The target is a stress-response A/B barrel domain-containing protein from Trypanosomatidae.

Target sequence: MESDKVTPGGESHQKSLNPHTNSVCHCEHLKLKEPLQIGEVRELLKQVRASVPGLIEIHLGENMNICAGKPDATGGSTHALFSRHRNAHYLKIYYTHPARVNLMNKLMSKAERPAAVVDFVNIVSKL

Starting binder sequence: MKVHKINEDGDVLIVRKGGKIELEPPPDSREELAEKLRKGWKEVFGTDLSDLDLTDDDLRRMAISIVFEYVKNNPEYTSEDLKEVEAQRIDFR

Predicted starting complex, target first:
Amino acid sequence: MESDKVTPGGESHQKSLNPHTNSVCHCEHLKLKEPLQIGEVRELLKQVRASVPGLIEIHLGENMNICAGKPDATGGSTHALFSRHRNAHYLKIYYTHPARVNLMNKLMSKAERPAAVVDFVNIVSKL
Amino acid sequence: MKVHKINEDGDVLIVRKGGKIELEPPPDSREELAEKLRKGWKEVFGTDLSDLDLTDDDLRRMAISIVFEYVKNNPEYTSEDLKEVEAQRIDFR
């Protein structure tokens, strides 16, 4: 690990959150018309994990409203897809990868709206 | 046993029984392996990975990706060939 150069002011802070040198989270909220076919979706996720370089983790699941509050804070989202990648370049590789495209084609064939997407660097992440 | 071309130089990946993937001719070093896989990746996906610090796991996943795309797009391969490649297990951790 090359030593970090700390400079007074904002440069050190920016480097610690730089998406090119830190892991990046990619979070999508989905509103789907139908439940997922679990077996098919598991196979699609398996191919993503097997094929996509730099993918640290990927999770897809139903919004179970465990902390059920009102009003609905999700805007009616029924599912979430979350992935974490070693840096922004790996996220771009994932985004266009055929395994991801196959998964997203399946999910978006049931979608009522485009996915709501957030990309971020974990504020406390060291990887 | 199936043989899948991965670049214009004639390097091939061999998928053996049990899903094991081997490169032929075998590389003389990890650096040569990475170079061959980057070349194959660029031919299949059109992107340049030269600035990435590719781990052994990245190289393994690249090989799987390249083979899968060649098998998928080559009429000499069957749907059973594709399923065999898809059954490839990631051997890490």

All structures and outcomes here are computed predictions rather than measurements, and real binding may differ.

The binder is first altered by L49F and E69D, and its predicted grip on the target stays about as it was. L49, in a binder loop, rests against target I93, and the larger phenylalanine reaches target P53 as well. In the binder's second helix, shortening E69 to aspartate gives up the contact with target P98, while binder D58 slips off target P53. Gains and losses may cancel. The starting design remains the incumbent, the best so far and the basis for the next variant.

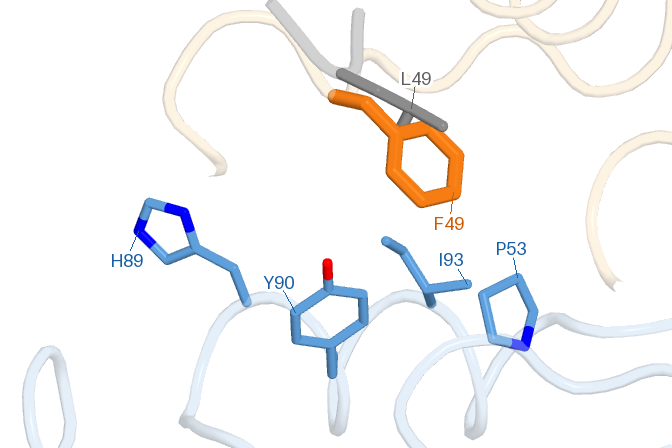
L49F is shown beside target P53, H89, Y90 and I93, with the old side chain gray, the new one orange and target residues blue. These views use one predicted model apiece and draw its polar contacts as dashes; the text follows the consensus of the predictions, so the two can differ.

Next come D53A and T55R, and predicted affinity worsens sharply. Both binder loop residues only graze the target, D53 at R86 and Y90, and T55 at R86. The variant has no reliable bound structure, so its new contacts are unknown. Removing a negative charge and adding a positive one near the target's arginine could create repulsion, even where direct contact is light.

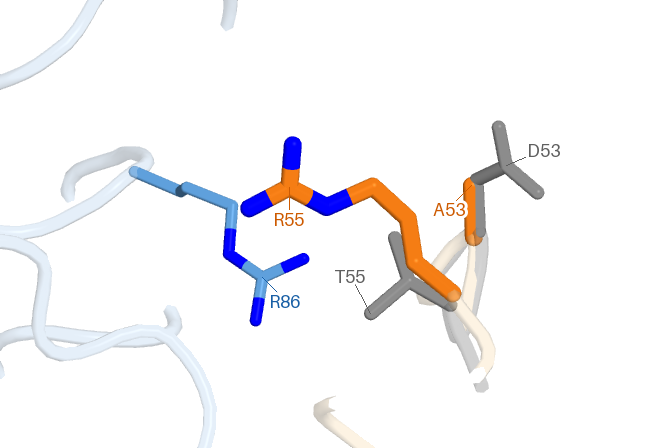
D53A and T55R are shown with target R86.

Swap in E69R and I90Y and the design ends up a weaker binder in the prediction. In the incumbent, binder E69 lies against target P98, while the binder's loop residue I90 has no lasting contact. The variant cannot be placed on the target with confidence, leaving it open whether the reversed charge or the bulky ring is responsible. Neither edit is kept.

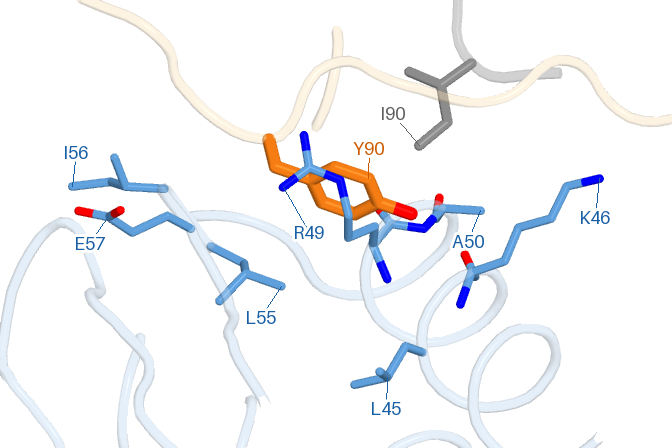
I90Y is overlaid on the incumbent's pose near target L45, K46, R49, A50, L55, I56 and E57.

L52V with E86Y is expected to weaken the complex greatly. The binder's loop residue L52 nestles against the rings of target H89 and Y90, which a shorter valine may struggle to reach. Binder E86, in the third helix, touches target Q47 and hydrogen-bonds to it through the backbone, but also sits near the like charge of target E43. Tyrosine removes that charge, yet any relief fails to rescue the pair, and the binding geometry becomes uncertain.

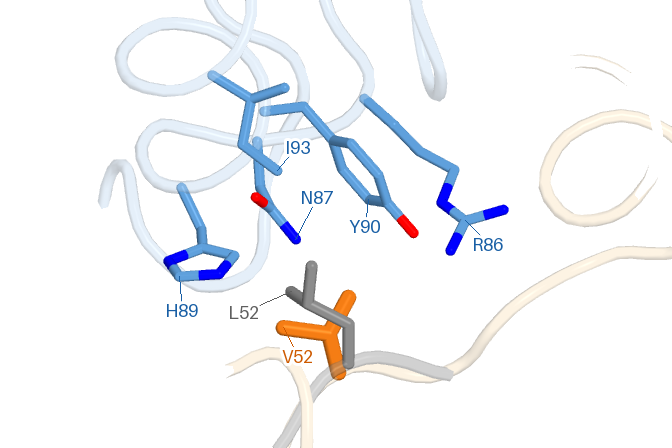
L52V is shown among target R86, N87, H89, Y90 and I93.

When R61I and M62R are modeled, the complex is strongly destabilized. Both edits fall in the binder's second helix. R61 lies along target S51, V52 and P53 and hydrogen-bonds to the backbone of target V52 and L55, while binder M62 leans on that same proline. An isoleucine side chain cannot donate hydrogen bonds, and arginine at 62 would bring charge to a nonpolar contact. Either could hurt, but there is no trustworthy new structure to consult.

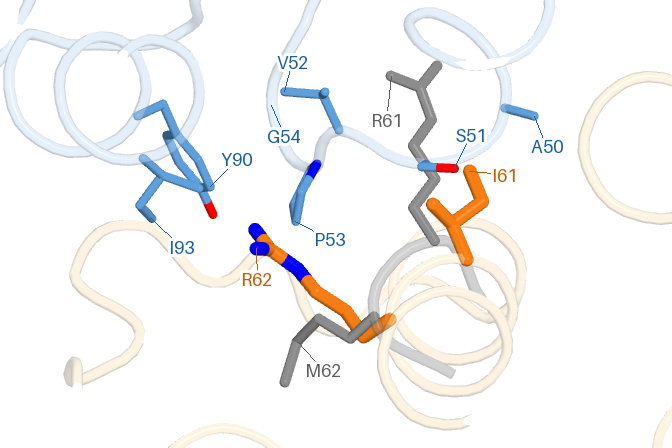
R61I and M62R are overlaid on the incumbent's pose beside target A50, S51, V52, P53, G54, Y90 and I93.

R61I with I90T is likely a major setback for predicted binding. Again the variant finds no well-defined position on the target. Since binder I90 has no stable contact to lose, suspicion falls on binder R61, whose long stem and polar tip provide both packing and hydrogen bonds. That remains an inference, because the threonine could have effects of its own.

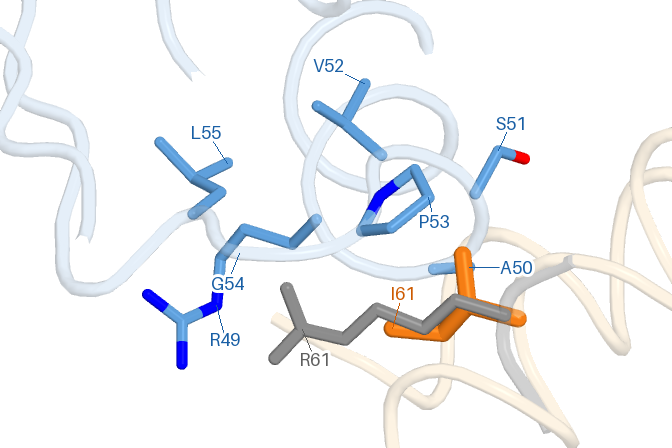
R61I is overlaid on the incumbent's pose along target residues R49 through L55.

The binder is altered by L52M and S65T, and its predicted grip loosens greatly. Binder S65, in the second helix, hydrogen-bonds to target H97 and the backbone of target S51. Threonine keeps the hydroxyl but adds a methyl group that might crowd it, and flexible methionine may fit target H89 and Y90 less neatly than leucine. The new contacts are unresolved, but chemically conservative edits are evidently not always mild.

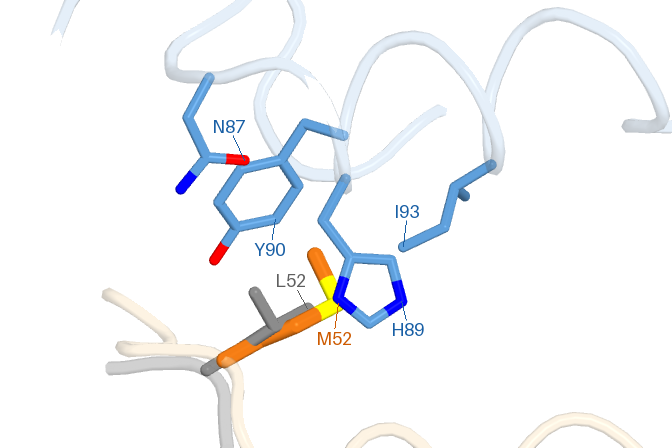
L52M is overlaid on the incumbent's pose near target N87, H89, Y90 and I93.

With L52I and R61L, computed affinity falls steeply. Isoleucine moves the branch point of the side chain facing target H89 and Y90, and leucine at binder position 61 lacks the polar tip that engages the target's backbone. No dependable bound arrangement emerges, so altered shape and missing hydrogen bonds are both plausible causes. The incumbent stands.

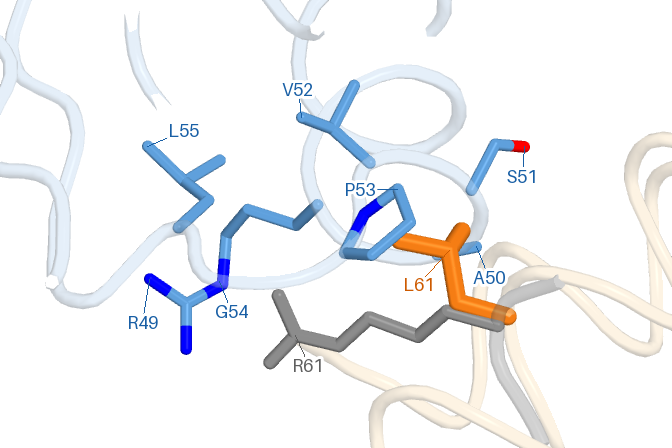
R61L is overlaid on the incumbent's pose along target residues R49 through L55.

Swap in L49Q and D58V and the result is predicted to be a far weaker binder. Binder D58, in the second helix, forms a salt bridge with target R86, hydrogen-bonds to target Y90 and the G54 backbone, and presses against target P53 and Y90. A valine side chain can supply none of those polar bonds, while glutamine at 49 would put a polar group beside nonpolar target I93. Both seem poor chemical matches, though the variant's placement is too uncertain to confirm it.

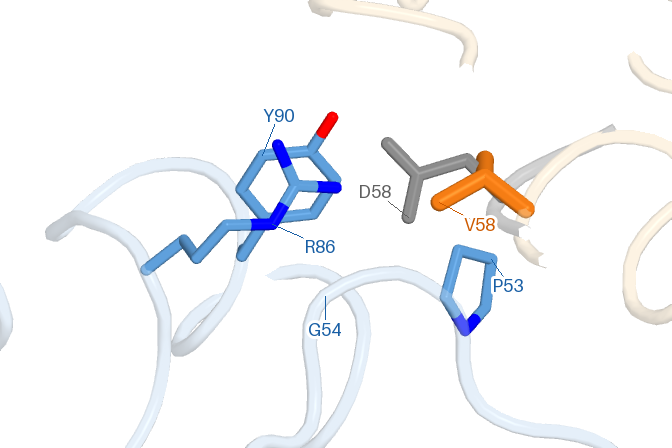
D58V is overlaid on the incumbent's pose beside target P53, G54, R86 and Y90.

R61I with E86S is expected to weaken the complex severely. Serine removes the negative charge near target E43 and could in principle keep the backbone bond to target Q47, yet no convincing complex is predicted. R61I has now fared badly with different partner edits, which strengthens the inference that the binder needs this arginine without isolating its effect.

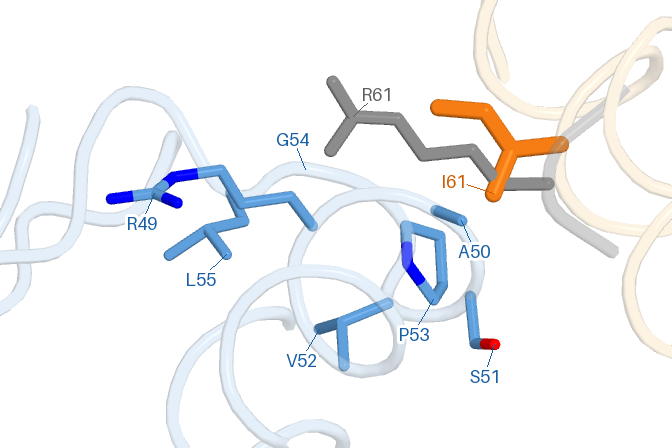
R61I is shown along target residues R49 through L55.

When L52F and E76D are modeled, the complex is destabilized. Binder E76 sits in a loop with no persistent target contact, so the likelier cause is the rigid ring replacing leucine against target H89 and Y90. The new fit cannot be read reliably. Smaller, reshaped and larger hydrophobic residues at binder position 52 have all appeared in losing variants, suggesting that leucine's particular shape matters.

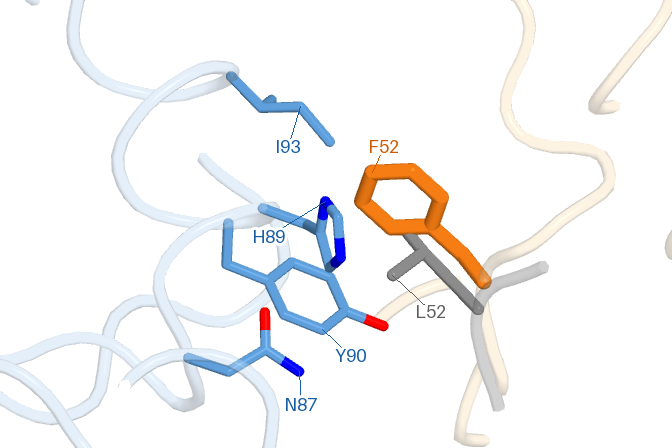
L52F is shown with target N87, H89, Y90 and I93.

T55Y with D58L is likely a large setback for predicted affinity. Leucine roughly resembles aspartate in outline, but cannot replace its salt bridge to target R86 or its hydrogen bonds to target G54 and Y90. Tyrosine also adds bulk where binder T55 only brushes target R86. The bound structure is again uncertain, but the result agrees with the D58V variant in pointing to a need for the carboxylate.

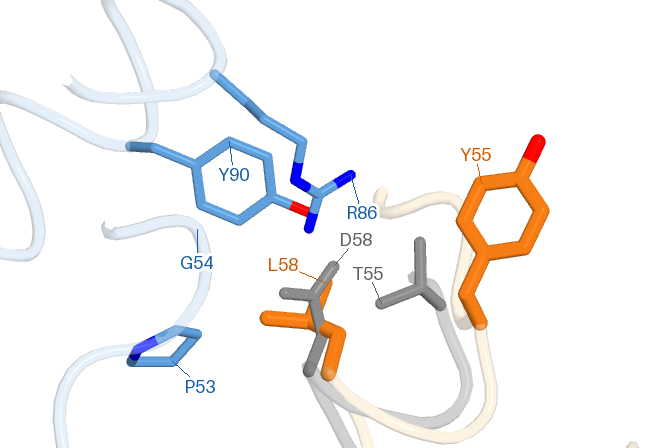
D58L and T55Y are overlaid on the incumbent's pose beside target P53, G54, R86 and Y90.

The binder is altered by G40L and R93D, and its predicted grip tightens. Neither position holds a steady target contact before or after, and binder E86 even stops packing against target Q47, so the contacts do not explain the gain. Leucine favors a helix more than glycine does and might steady the first helix, where binder W41 and F45 face the target. The charge reversal at the binder's C terminus could also contribute. This variant becomes the incumbent, and both edits carry forward.

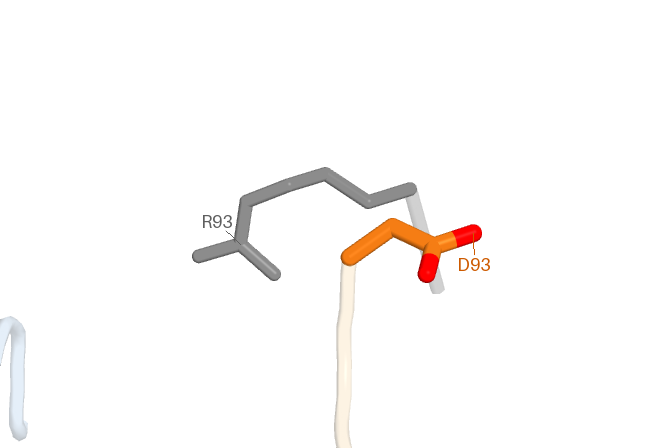
R93D is shown with no target residue close enough to be drawn.

Next come R61M and E69V, and modeled affinity worsens sharply. In the new incumbent, binder R61 runs along target A50 through P53 and hydrogen-bonds to the backbone of target R49, V52 and L55. Methionine offers a long, flexible chain without the hydrogen bond donors, which suggests that length is not enough. However, valine at 69 could also disturb the helix or its contact with target P98, and the variant has no clear docking position. Both edits are dropped.

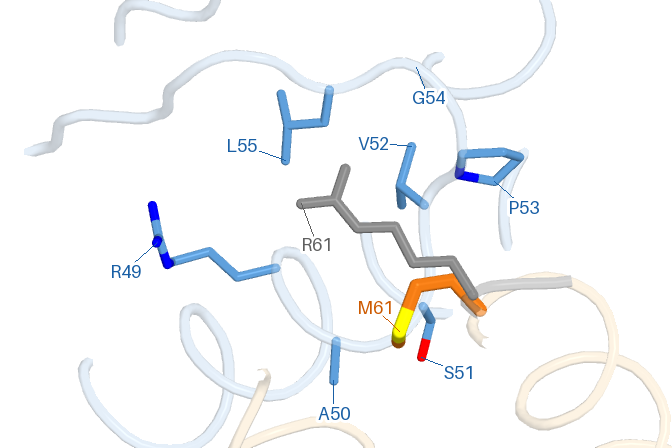
R61M is overlaid on the incumbent's pose along target residues R49 through L55.

Swap in A63N and I64Y and the design ends up a far stronger binder in the prediction. In the second helix, binder I64 only skims target Q47, A50 and S51, whereas tyrosine settles against Q47 and A50 and hydrogen-bonds to Q47. Its ring and hydroxyl seem well suited to a small nonpolar residue beside a polar one. Binder position 63 makes no steady contact either way, though an indirect contribution is possible.

The rest of the interface adjusts too. Binder W41 and F45 gain contact with target H97, and the backbone of binder D53 bonds to target Y90. In exchange, binder W41 leaves target I93, binder D58 stops packing against target Y90, and binder R61 loses its bond to the target's V52 backbone. The variant becomes the incumbent, with both edits retained.

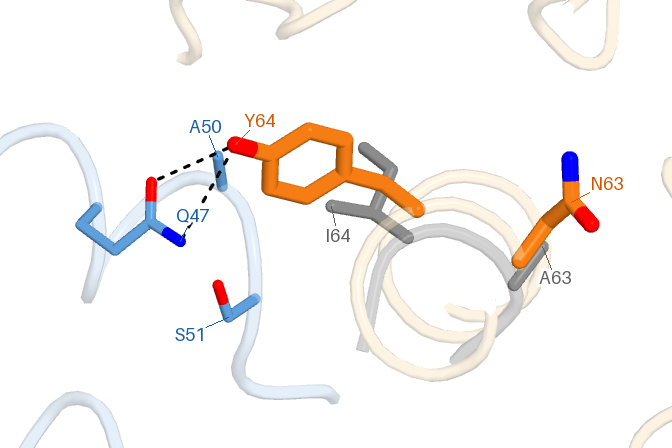
I64Y and A63N are shown with target Q47, A50 and S51.

T55N with Y64S is expected to weaken the complex. Asparagine at binder position 55 grazes target R86 much as threonine does, but serine at 64 loses the tyrosine's hydrogen bond and packing, and scarcely reaches target A50 and S51. Binder F45, S65 and F68 also lose their packing against target H97, S51 and Q47, respectively. Binder W41 and D58 regain packing on target I93 and Y90, and binder R61 bonds to the target's L55 backbone, apparently without making up the difference. Since binder N63 is still present, the decline supports a role for Y64, although T55N prevents a clean comparison. The incumbent stays.

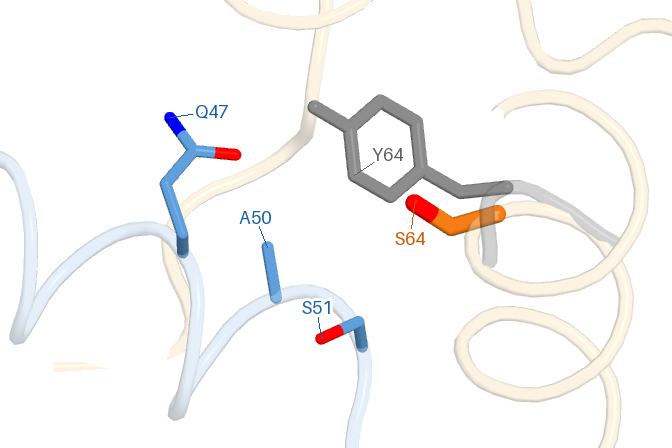
Y64S is shown with target Q47, A50 and S51.

The best design overall carries G40L, A63N, I64Y and R93D. It ranks far above the start in predicted binding, and its interface is modeled with confidence.

Final binder sequence: MKVHKINEDGDVLIVRKGGKIELEPPPDSREELAEKLRKLWKEVFGTDLSDLDLTDDDLRRMNYSIVFEYVKNNPEYTSEDLKEVEAQRIDFD

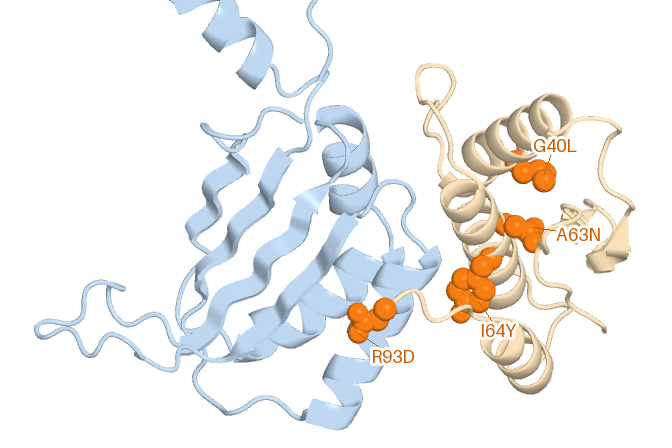
The whole final complex is shown with the target pale blue, the binder pale orange and the side chains that differ from the start as orange spheres.

The predictions favor a binder whose second helix combines packing with well-placed polar groups. Aspartate at 58 pairs with target R86 and bonds to target G54 and Y90. Arginine at 61 covers target A50 through P53 and bonds to the target's R49 backbone. Tyrosine at 64 reaches target Q47 and A50, and a small serine at 65 fits against target S51 while bonding to target H97.

Around these, the favored design keeps aromatic or aliphatic side chains: binder W41, F45 and M62 on the target patch formed by P53, H97 and P98, binder L49 on target I93, binder L52 on target H89 and Y90, and binder F68 on target Q47. Binder E69 also meets target P98. In the binder's tail, R89 forms a salt bridge with target E43 and F92 rests on target R49 and A50, though no variant tests either. L40 and D93 are favored as a pair despite lying outside the contacts.

The predictions argue against nonpolar replacements at binder positions 58 and 61, reshaping L52, shrinking Y64, and making the binder loop near target R86 more positive. Because every variant combines edits, each of these preferences is an inference, best supported at positions 52, 58 and 61, where different replacements point the same way.